Nanobody substitutions against Listeria costaricensis Rad50

The target was the DNA double-strand break repair Rad50 ATPase from Listeria costaricensis.

Target sequence: MDWNAHQIEQALLTNRREQNQAKDELEQIRREQNEQEWLEVDFKQMQQEEQALMELLRDGWQGGTATGFHYYLEDVQEEEHREWRKAIREKEETLNQQANQARNKLYDLEDQQRKLQKEITS

Starting nanobody, numbered sequentially rather than by an antibody scheme: QVQLQESGGGLVQAGGSLRLSCAASGRTVSRYDFGWFRQAPGKEREFVAAVLALGGRTYNADSVKGRFTISRDNAKNTVSLQMNSLKPEDTAVYYCAAREVVSGRPSPSSYWGQGTQVTVSS

Here is the predicted structure of the unmutated complex.
């Protein structure tokens, strides 16, 4: 690379700015990943509450119409659980993919920085 | 052990409103699902509404959807049922019930109040 000193300095400033942007992106993704972990805890608590509700209904609702409502409620809960798991898994996959892309960008920028710094000291 | 006492029942004209209250005494009730059930003379006891322990999610039977609202106040250890647009068909003894949300084993039996009479005249 046969750039003059001003061109190298401009490239280093741009590189620094882009590194900071990539680091900020990674930090945002990490915050979103932490939020996903809390959603899983909330989902388990919801399942326990739903189980207690089903037992309360079993104890309290007498007669034949209770069986039909029990099946209905179980079907609704099962569908909601399936959709919730799908959404969480898809979000986790997206966040992982975005984090990998941001890490790769940062590695490339750090490599570029080392090459530019070598040009100044040679 | 949790003890439940209903109040707020009475005689009301069709189209009127009543607010039932369920006072809970004993341990902290924040980890309990609560429900309202009702039994008319000669009929089986049926589900009316429920509120879950955490998050406060509610469920209503189809027959009261849009007319009744269950709510809880953990600071006062009370659960309420706001009943609007009352119909003669809502005439029944209303029971408050609770069940502890536990994990990893069969939960304890449900706790029941003594009931409060609601009579809706045409």
């Amino acid at each position: 690379m046969d750039w003059n000193a001003h061109q190298i300095e401009q490239a280093l400033l741009t590189n620094r700015r882009e590194q900071n942007q990539a680091k900020d992106e990674l930090e945002q993704i990490r915050r979103e990943q932490n939020e996903q972990e809390w959603l899983e805890v909330d989902f388990k608590q919801m399942q326990q509450e739903e189980q207690a509700l089903m037992e309360l209904l079993r104890d309290g609702w007498q007669g034949g119409t209770a069986t039909g409502f029990h099946y209905y409620l179980e079907d609704v809960q099962e569908e909601e659980h399936r959709e919730w798991r799908k959404a969480i898994r898809e979000k986790e996959e997206t966040l992982n993919q975005q984090a990998n892309q941001a890490r790769n960008k940062l590695y490339d920028l750090e490599d570029q920085q080392r090459k530019l710094q070598k040009e100044i000291t040679s | 052990q949790v003890q439940l006492q209903e109040s707020g029942g009475g005689l009301v004209q069709a189209g009127g409103s009543l607010r039932l209250s369920c006072a809970a005494s004993g341990r902290t009730v924040s980890r309990y699902d609560f429900g309202w059930f009702r039994q008319a003379p000669g009929k089986e006891r049926e589900f009316v509404a429920a509120v879950l322990a955490l998050g406060g999610r509610t469920y209503n039977a189809d027959s009261v959807k849009g007319r009744f609202t269950i709510s809880r106040d953990n600071a006062k250890n009370t659960v309420s049922l706001q009943m609007n647009s009352l119909k003669p068909e809502d005439t029944a003894v209303y029971y408050c019930a609770a069940r502890e949300v536990v994990s990893g084993r069969p939960s304890p039996s449900s706790y029941w109040g003594q009931g409060t009479q609601v009579t809706v005249s045409s």

Every structure and outcome here was predicted by computation, and none came from measurement.

The first candidate carried A50K/R99V. Binder A50 in CDR2 grazed target L53, while R99 in CDR3 lay against target E55 and L56 and formed a salt bridge with D59. The pair was predicted to bind worse than the starting design, which remained the baseline. No reliable pose emerged. Losing the salt bridge or crowding a lysine against L53 could each have been responsible.

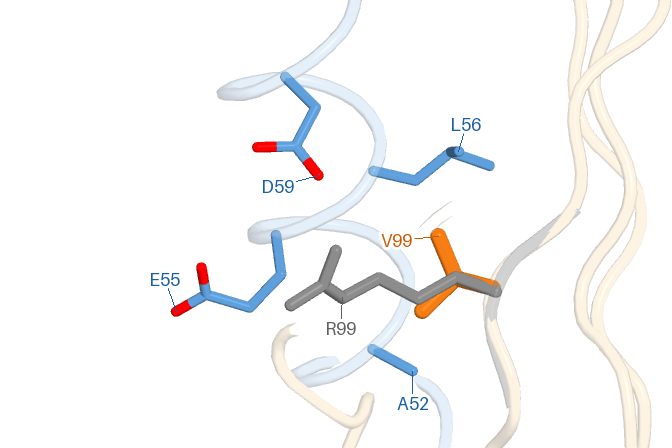
R99V overlaid on the baseline pose near target A52, E55, L56 and D59, with the old side chain gray, the new one orange and target residues blue. Dashes in these pictures mark polar contacts in a single prediction; the text follows the consensus of the predictions, so the two can differ.

D33Y replaced a CDR1 aspartate that hydrogen-bonded to the backbone of target L53 but sat near the like charge of E49. It was predicted to destabilize the complex. The tyrosine could not be placed with confidence; its bulk or the loss of the hydrogen bond may have outweighed any relief of repulsion.

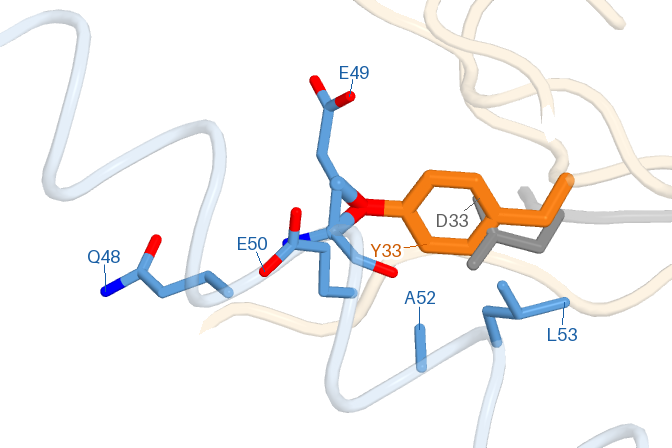
D33Y with target Q48, E49, E50, A52 and L53.

V102T/S103D changed neighboring CDR3 residues. V102 had no consistent target contact, and S103 only brushed target Q48. This candidate was predicted to bind better and became the baseline. T102 and D103 each made only marginal contact with Q48, so the contacts did not explain the gain, and neither substitution could be credited alone.

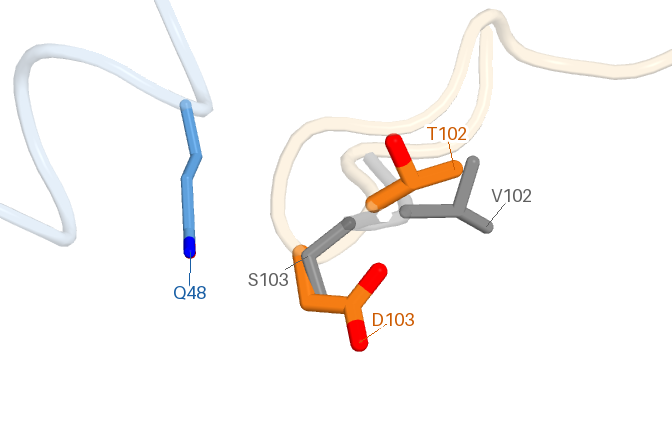
V102T/S103D beside target Q48.

L52R put a long, charged side chain in place of a CDR2 leucine that rested on target E49 and L53. Predicted binding was worse. The nanobody adopted a different pose, in which R52 hydrogen-bonded to target Q45. Arginine probably could not reproduce the compact nonpolar fit of leucine, despite the acidic E49 nearby.

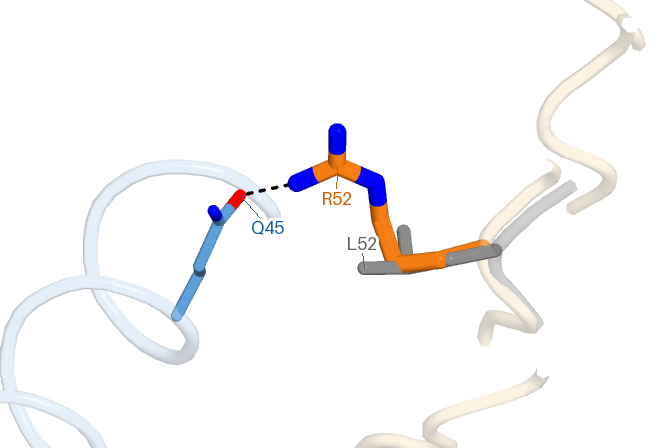
L52R and target Q45, with the earlier binder overlaid on the new pose.

G55S added a small polar side chain at a CDR2 glycine with no lasting target contact. The substitution was predicted to stabilize the complex and was carried forward. S55 hydrogen-bonded to target E49 through both backbone and side chain, although binder A53 lost its packing there. A hydroxyl is a good partner for a carboxylate, and the new bonds probably outweighed that loss.

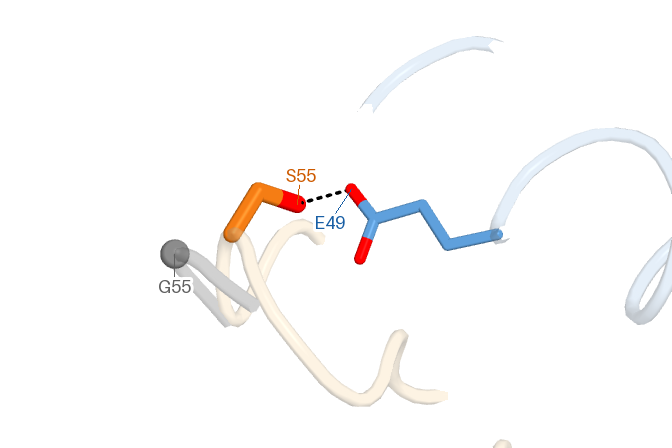
G55S beside target E49.

L52I/V101T altered two nonpolar contacts: binder L52 on target E49 and L53, and CDR3 residue V101 on target Q48 and E49. The candidate was predicted to bind far worse. I52 still met target E49 and L53 and also reached A52, but T101 had no steady partner. Binder D33 lost its hydrogen bond and F37 its packing on target L57. Either the changed branching at 52 or the added polarity at 101 might have unsettled the fit.

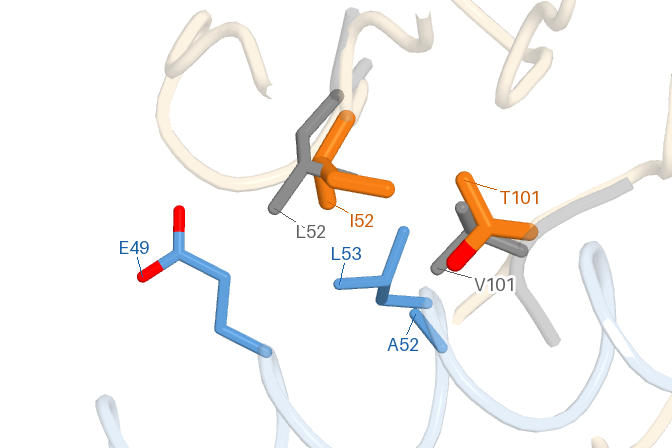
L52I/V101T near target E49, A52 and L53, with the earlier binder overlaid on the new pose.

R57G removed the CDR2 side chain that formed a salt bridge with target E80. The complex was predicted to be less stable. G57 made no persistent contact, and new packing between binder W112 and target D59 apparently did not make up for the missing charge pair.

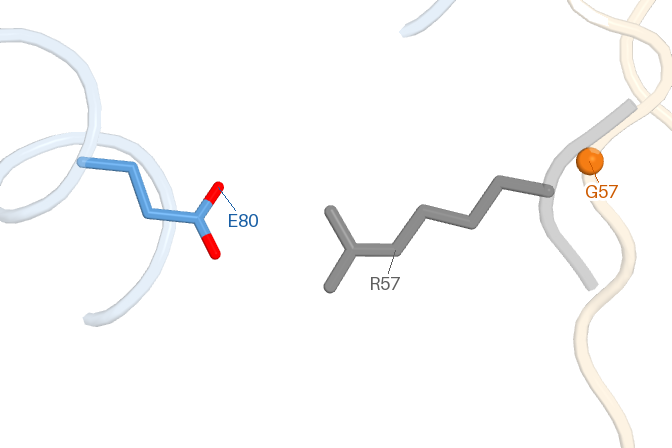
R57G with target E80.

S110K lengthened a CDR3 serine that sat against target D59 and hydrogen-bonded to it through backbone and side chain. It was predicted to destabilize the complex severely and yielded no dependable pose. Although lysine complements aspartate in charge, it was probably too long for this close contact.

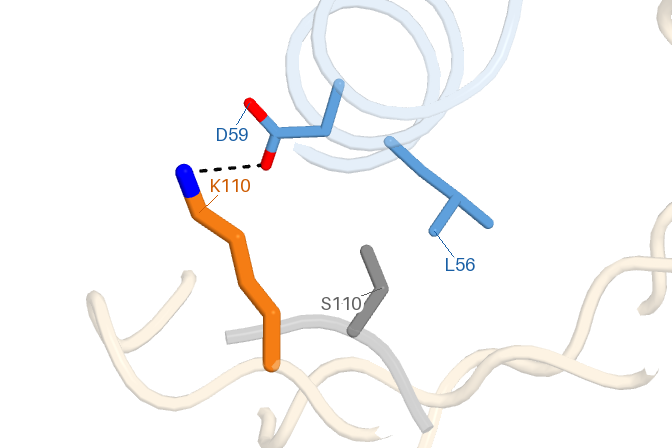
S110K near target L56 and D59.

R57T/E100L replaced the binder arginine paired with target E80, along with a CDR3 glutamate that skimmed target A52. This combination was predicted to bind worse. T57 did not engage the target, and L100 still only skimmed A52. The lost salt bridge was the likeliest cause, as with R57G, though a contribution from E100L could not be excluded.

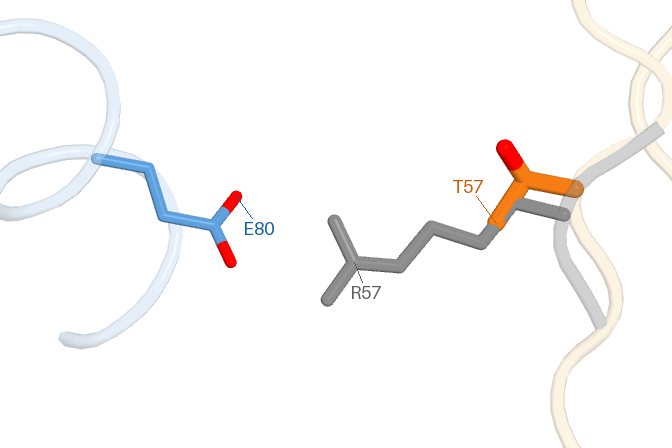
R57T with target E80.

V101E introduced a negative charge where the binder valine leaned on target Q48 and E49. Binding was predicted to be far worse, and the pose became uncertain. A carboxylate here would probably have been repelled by target E49 and nearby E50.

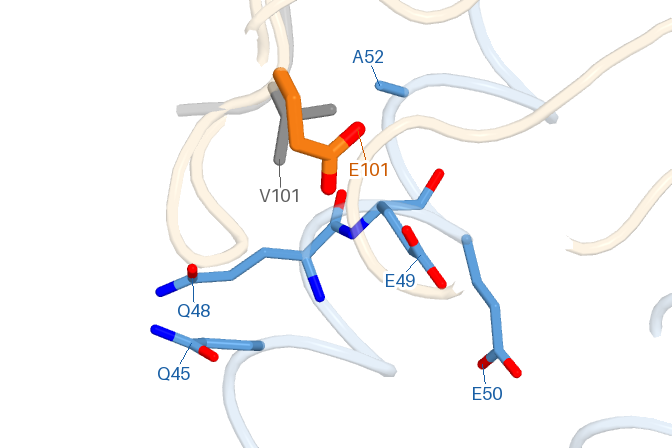
V101E overlaid on the baseline pose near target Q45, Q48, E49, E50 and A52.

S110E exchanged the binder serine hydrogen-bonded to target D59 for glutamate. A large destabilization was predicted, with no trustworthy pose. Repulsion from D59 was plausible, but since lysine had also fared badly, the shared problem was more likely the replacement of a small hydrogen-bonding side chain with a long one.

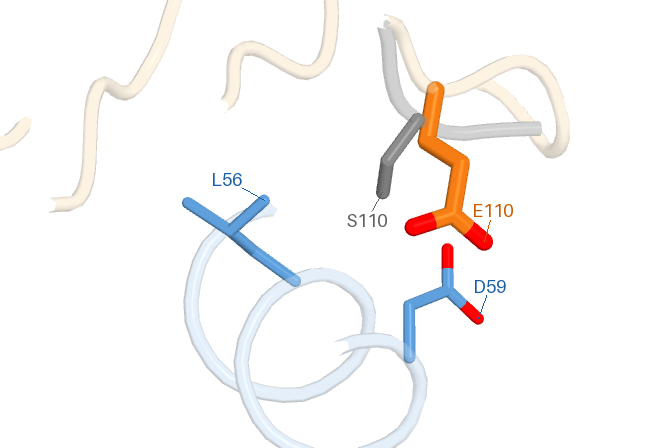
S110E overlaid on the baseline pose near target L56 and D59.

L54S shortened a CDR2 leucine that covered target Q45 and E49 and made a backbone hydrogen bond to E49. The candidate was predicted to bind worse. Its pose shifted, leaving S54 without a regular contact. Serine has the same backbone groups, so the larger side chain had probably helped hold the loop against the target helix.

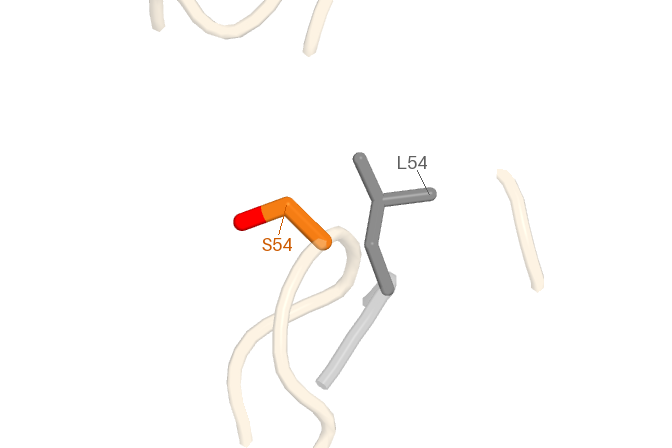
L54S, with the earlier binder overlaid on the new pose and no target residue close enough to draw.

A50N/L52H made two CDR2 positions more polar. A50 had lightly touched target L53, and L52 had lain against target E49 and L53. Together the substitutions were predicted to destabilize the complex greatly. No pose was secure enough to interpret, but polar groups may have been poor partners for nonpolar L53. Their separate effects remained unknown.

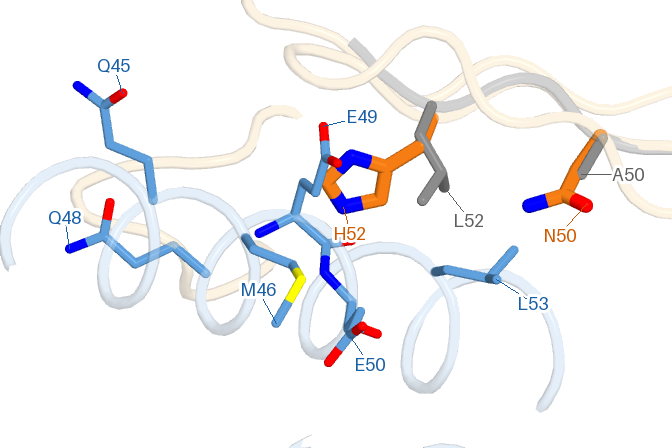
A50N/L52H overlaid on the baseline pose near target Q45, M46, Q48, E49, E50 and L53.

L54Y placed an aromatic ring where the binder leucine contacted target Q45 and E49. It was predicted to bind better and joined the baseline. Y54 kept the same packing partners and the backbone hydrogen bond to E49. With no new contact to explain the gain, broader coverage by the ring was one possibility, consistent with the result for serine.

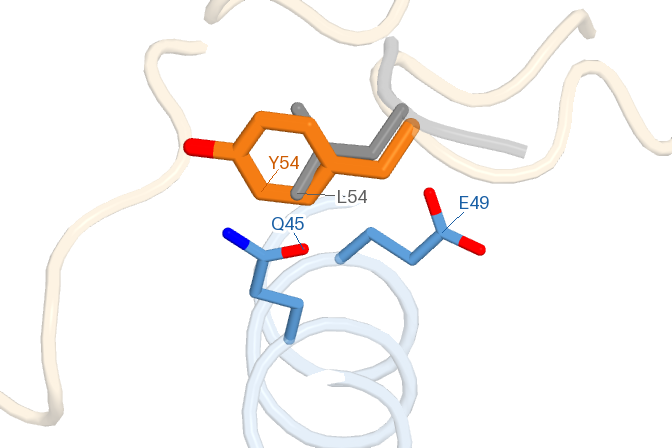
L54Y beside target Q45 and E49.

G35A added a methyl group to a CDR1 glycine that just reached target L56. Predicted stability was essentially unchanged, and the baseline kept glycine. A35 settled against L56, while binder R99 lost its packing on target A52, so the two changes may have offset each other.

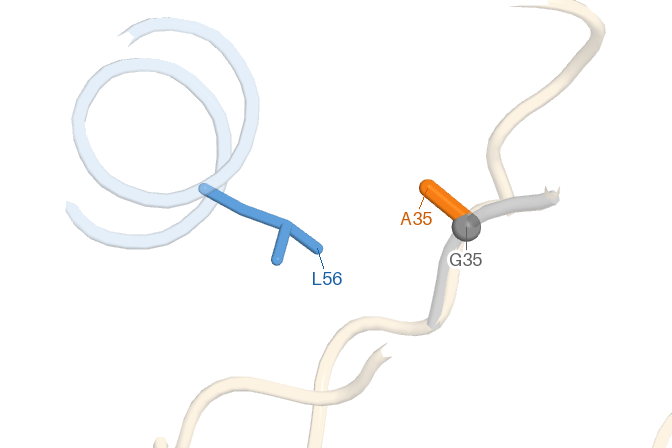
G35A beside target L56.

V101Y enlarged the binder valine, which in this baseline contacted target Q48, E49 and A52. The candidate was predicted to bind about equally well and was not adopted. Y101 lay on Q48 and E49 and hydrogen-bonded to target Q45. Binder A53 gained a backbone hydrogen bond to E49, while binder Y54 traded its packing on E49 for packing and a hydrogen bond with target D42. The site seemed to accommodate a neutral ring by redistributing contacts.

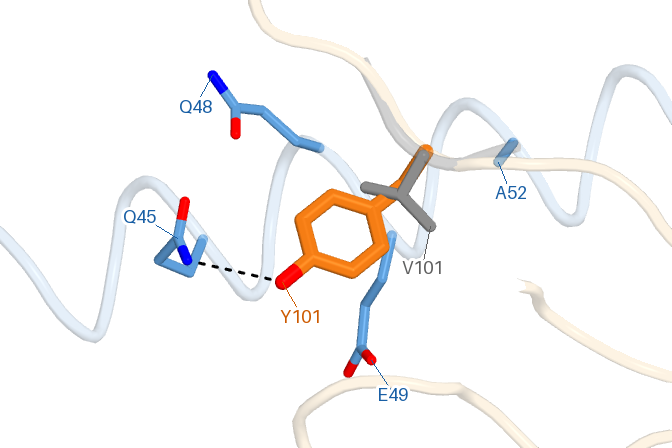
V101Y with target Q45, Q48, E49 and A52.

L52Q/R99Q put glutamine at two binder positions. L52 had rested on target E49 and L53, while R99 had stretched across target A52, E55 and L56, forming salt bridges with E55 and D59. The pair was predicted to bind much worse and gave no convincing pose. Glutamine offers neither the nonpolar surface of leucine nor the charge of arginine, and either loss could have mattered.

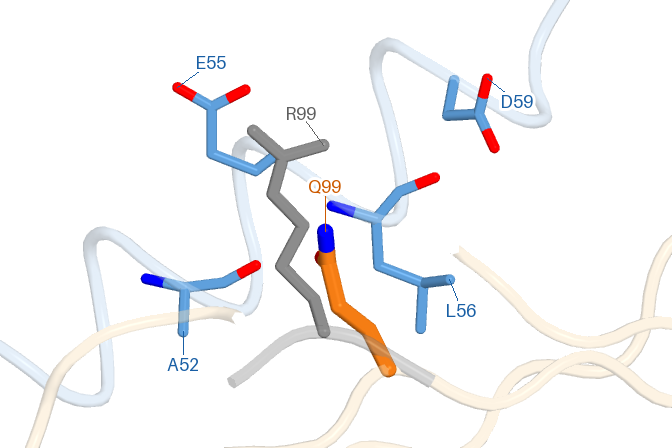
R99Q near target A52, E55, L56 and D59.

L52F swapped the binder leucine on target E49 and L53 for a larger nonpolar residue. This was predicted to destabilize the complex markedly. F52 retained both partners and added target A52, but binder R57 lost its salt bridge with target E80, and binder Y59 came away from target L73. The ring may have propped that side of CDR2 off the target.

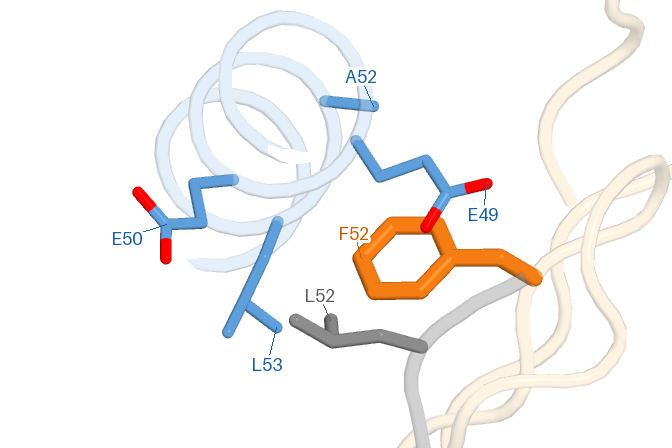
L52F with target E49, E50, A52 and L53.

The best design overall carried L54Y/G55S/V102T/S103D. It was predicted to bind far better than the starting nanobody, with moderate confidence in the modelled interface.

Final sequence: QVQLQESGGGLVQAGGSLRLSCAASGRTVSRYDFGWFRQAPGKEREFVAAVLAYSGRTYNADSVKGRFTISRDNAKNTVSLQMNSLKPEDTAVYYCAAREVTDGRPSPSSYWGQGTQVTVSS

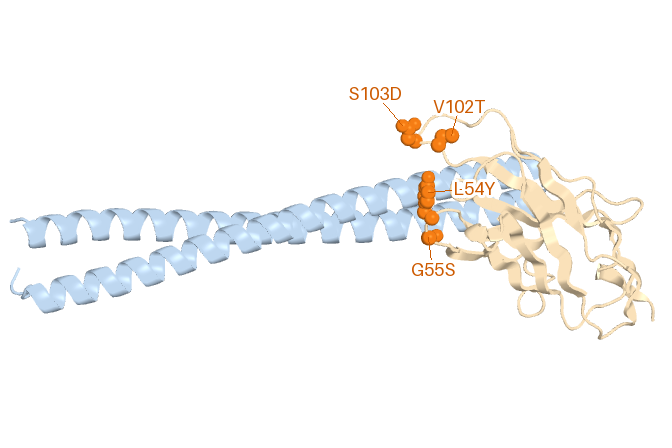
The final complex, with the target pale blue, the binder pale orange and side chains that differ from the start as orange spheres.

The predictions favored a binder that matched a largely helical, acidic surface with a nonpolar patch. Framework residues F37 and F47 together covered target L56, L57, W61 and F69, binder R45 and W112 met target G60, and binder Y59 lay on target L53 and L73, although none of these positions was varied. Around target E49, the preferred CDR2 had leucine at 52, a broad side chain such as tyrosine at 54 and a hydrogen-bonding serine at 55. Binder position 101 accepted valine or tyrosine, and T102 with D103 was favored for reasons the contacts did not reveal.

The predictions also favored keeping binder D33, an arginine at 57 for target E80, and a small serine at 110 for target D59. Binder R99 appeared well matched to target E55 and D59, though it was only changed alongside other residues. The changes to avoid were a bulkier residue at 52, a small one at 54, a negative charge at 101, a long side chain of either charge at 110, and removal of the arginine salt bridges.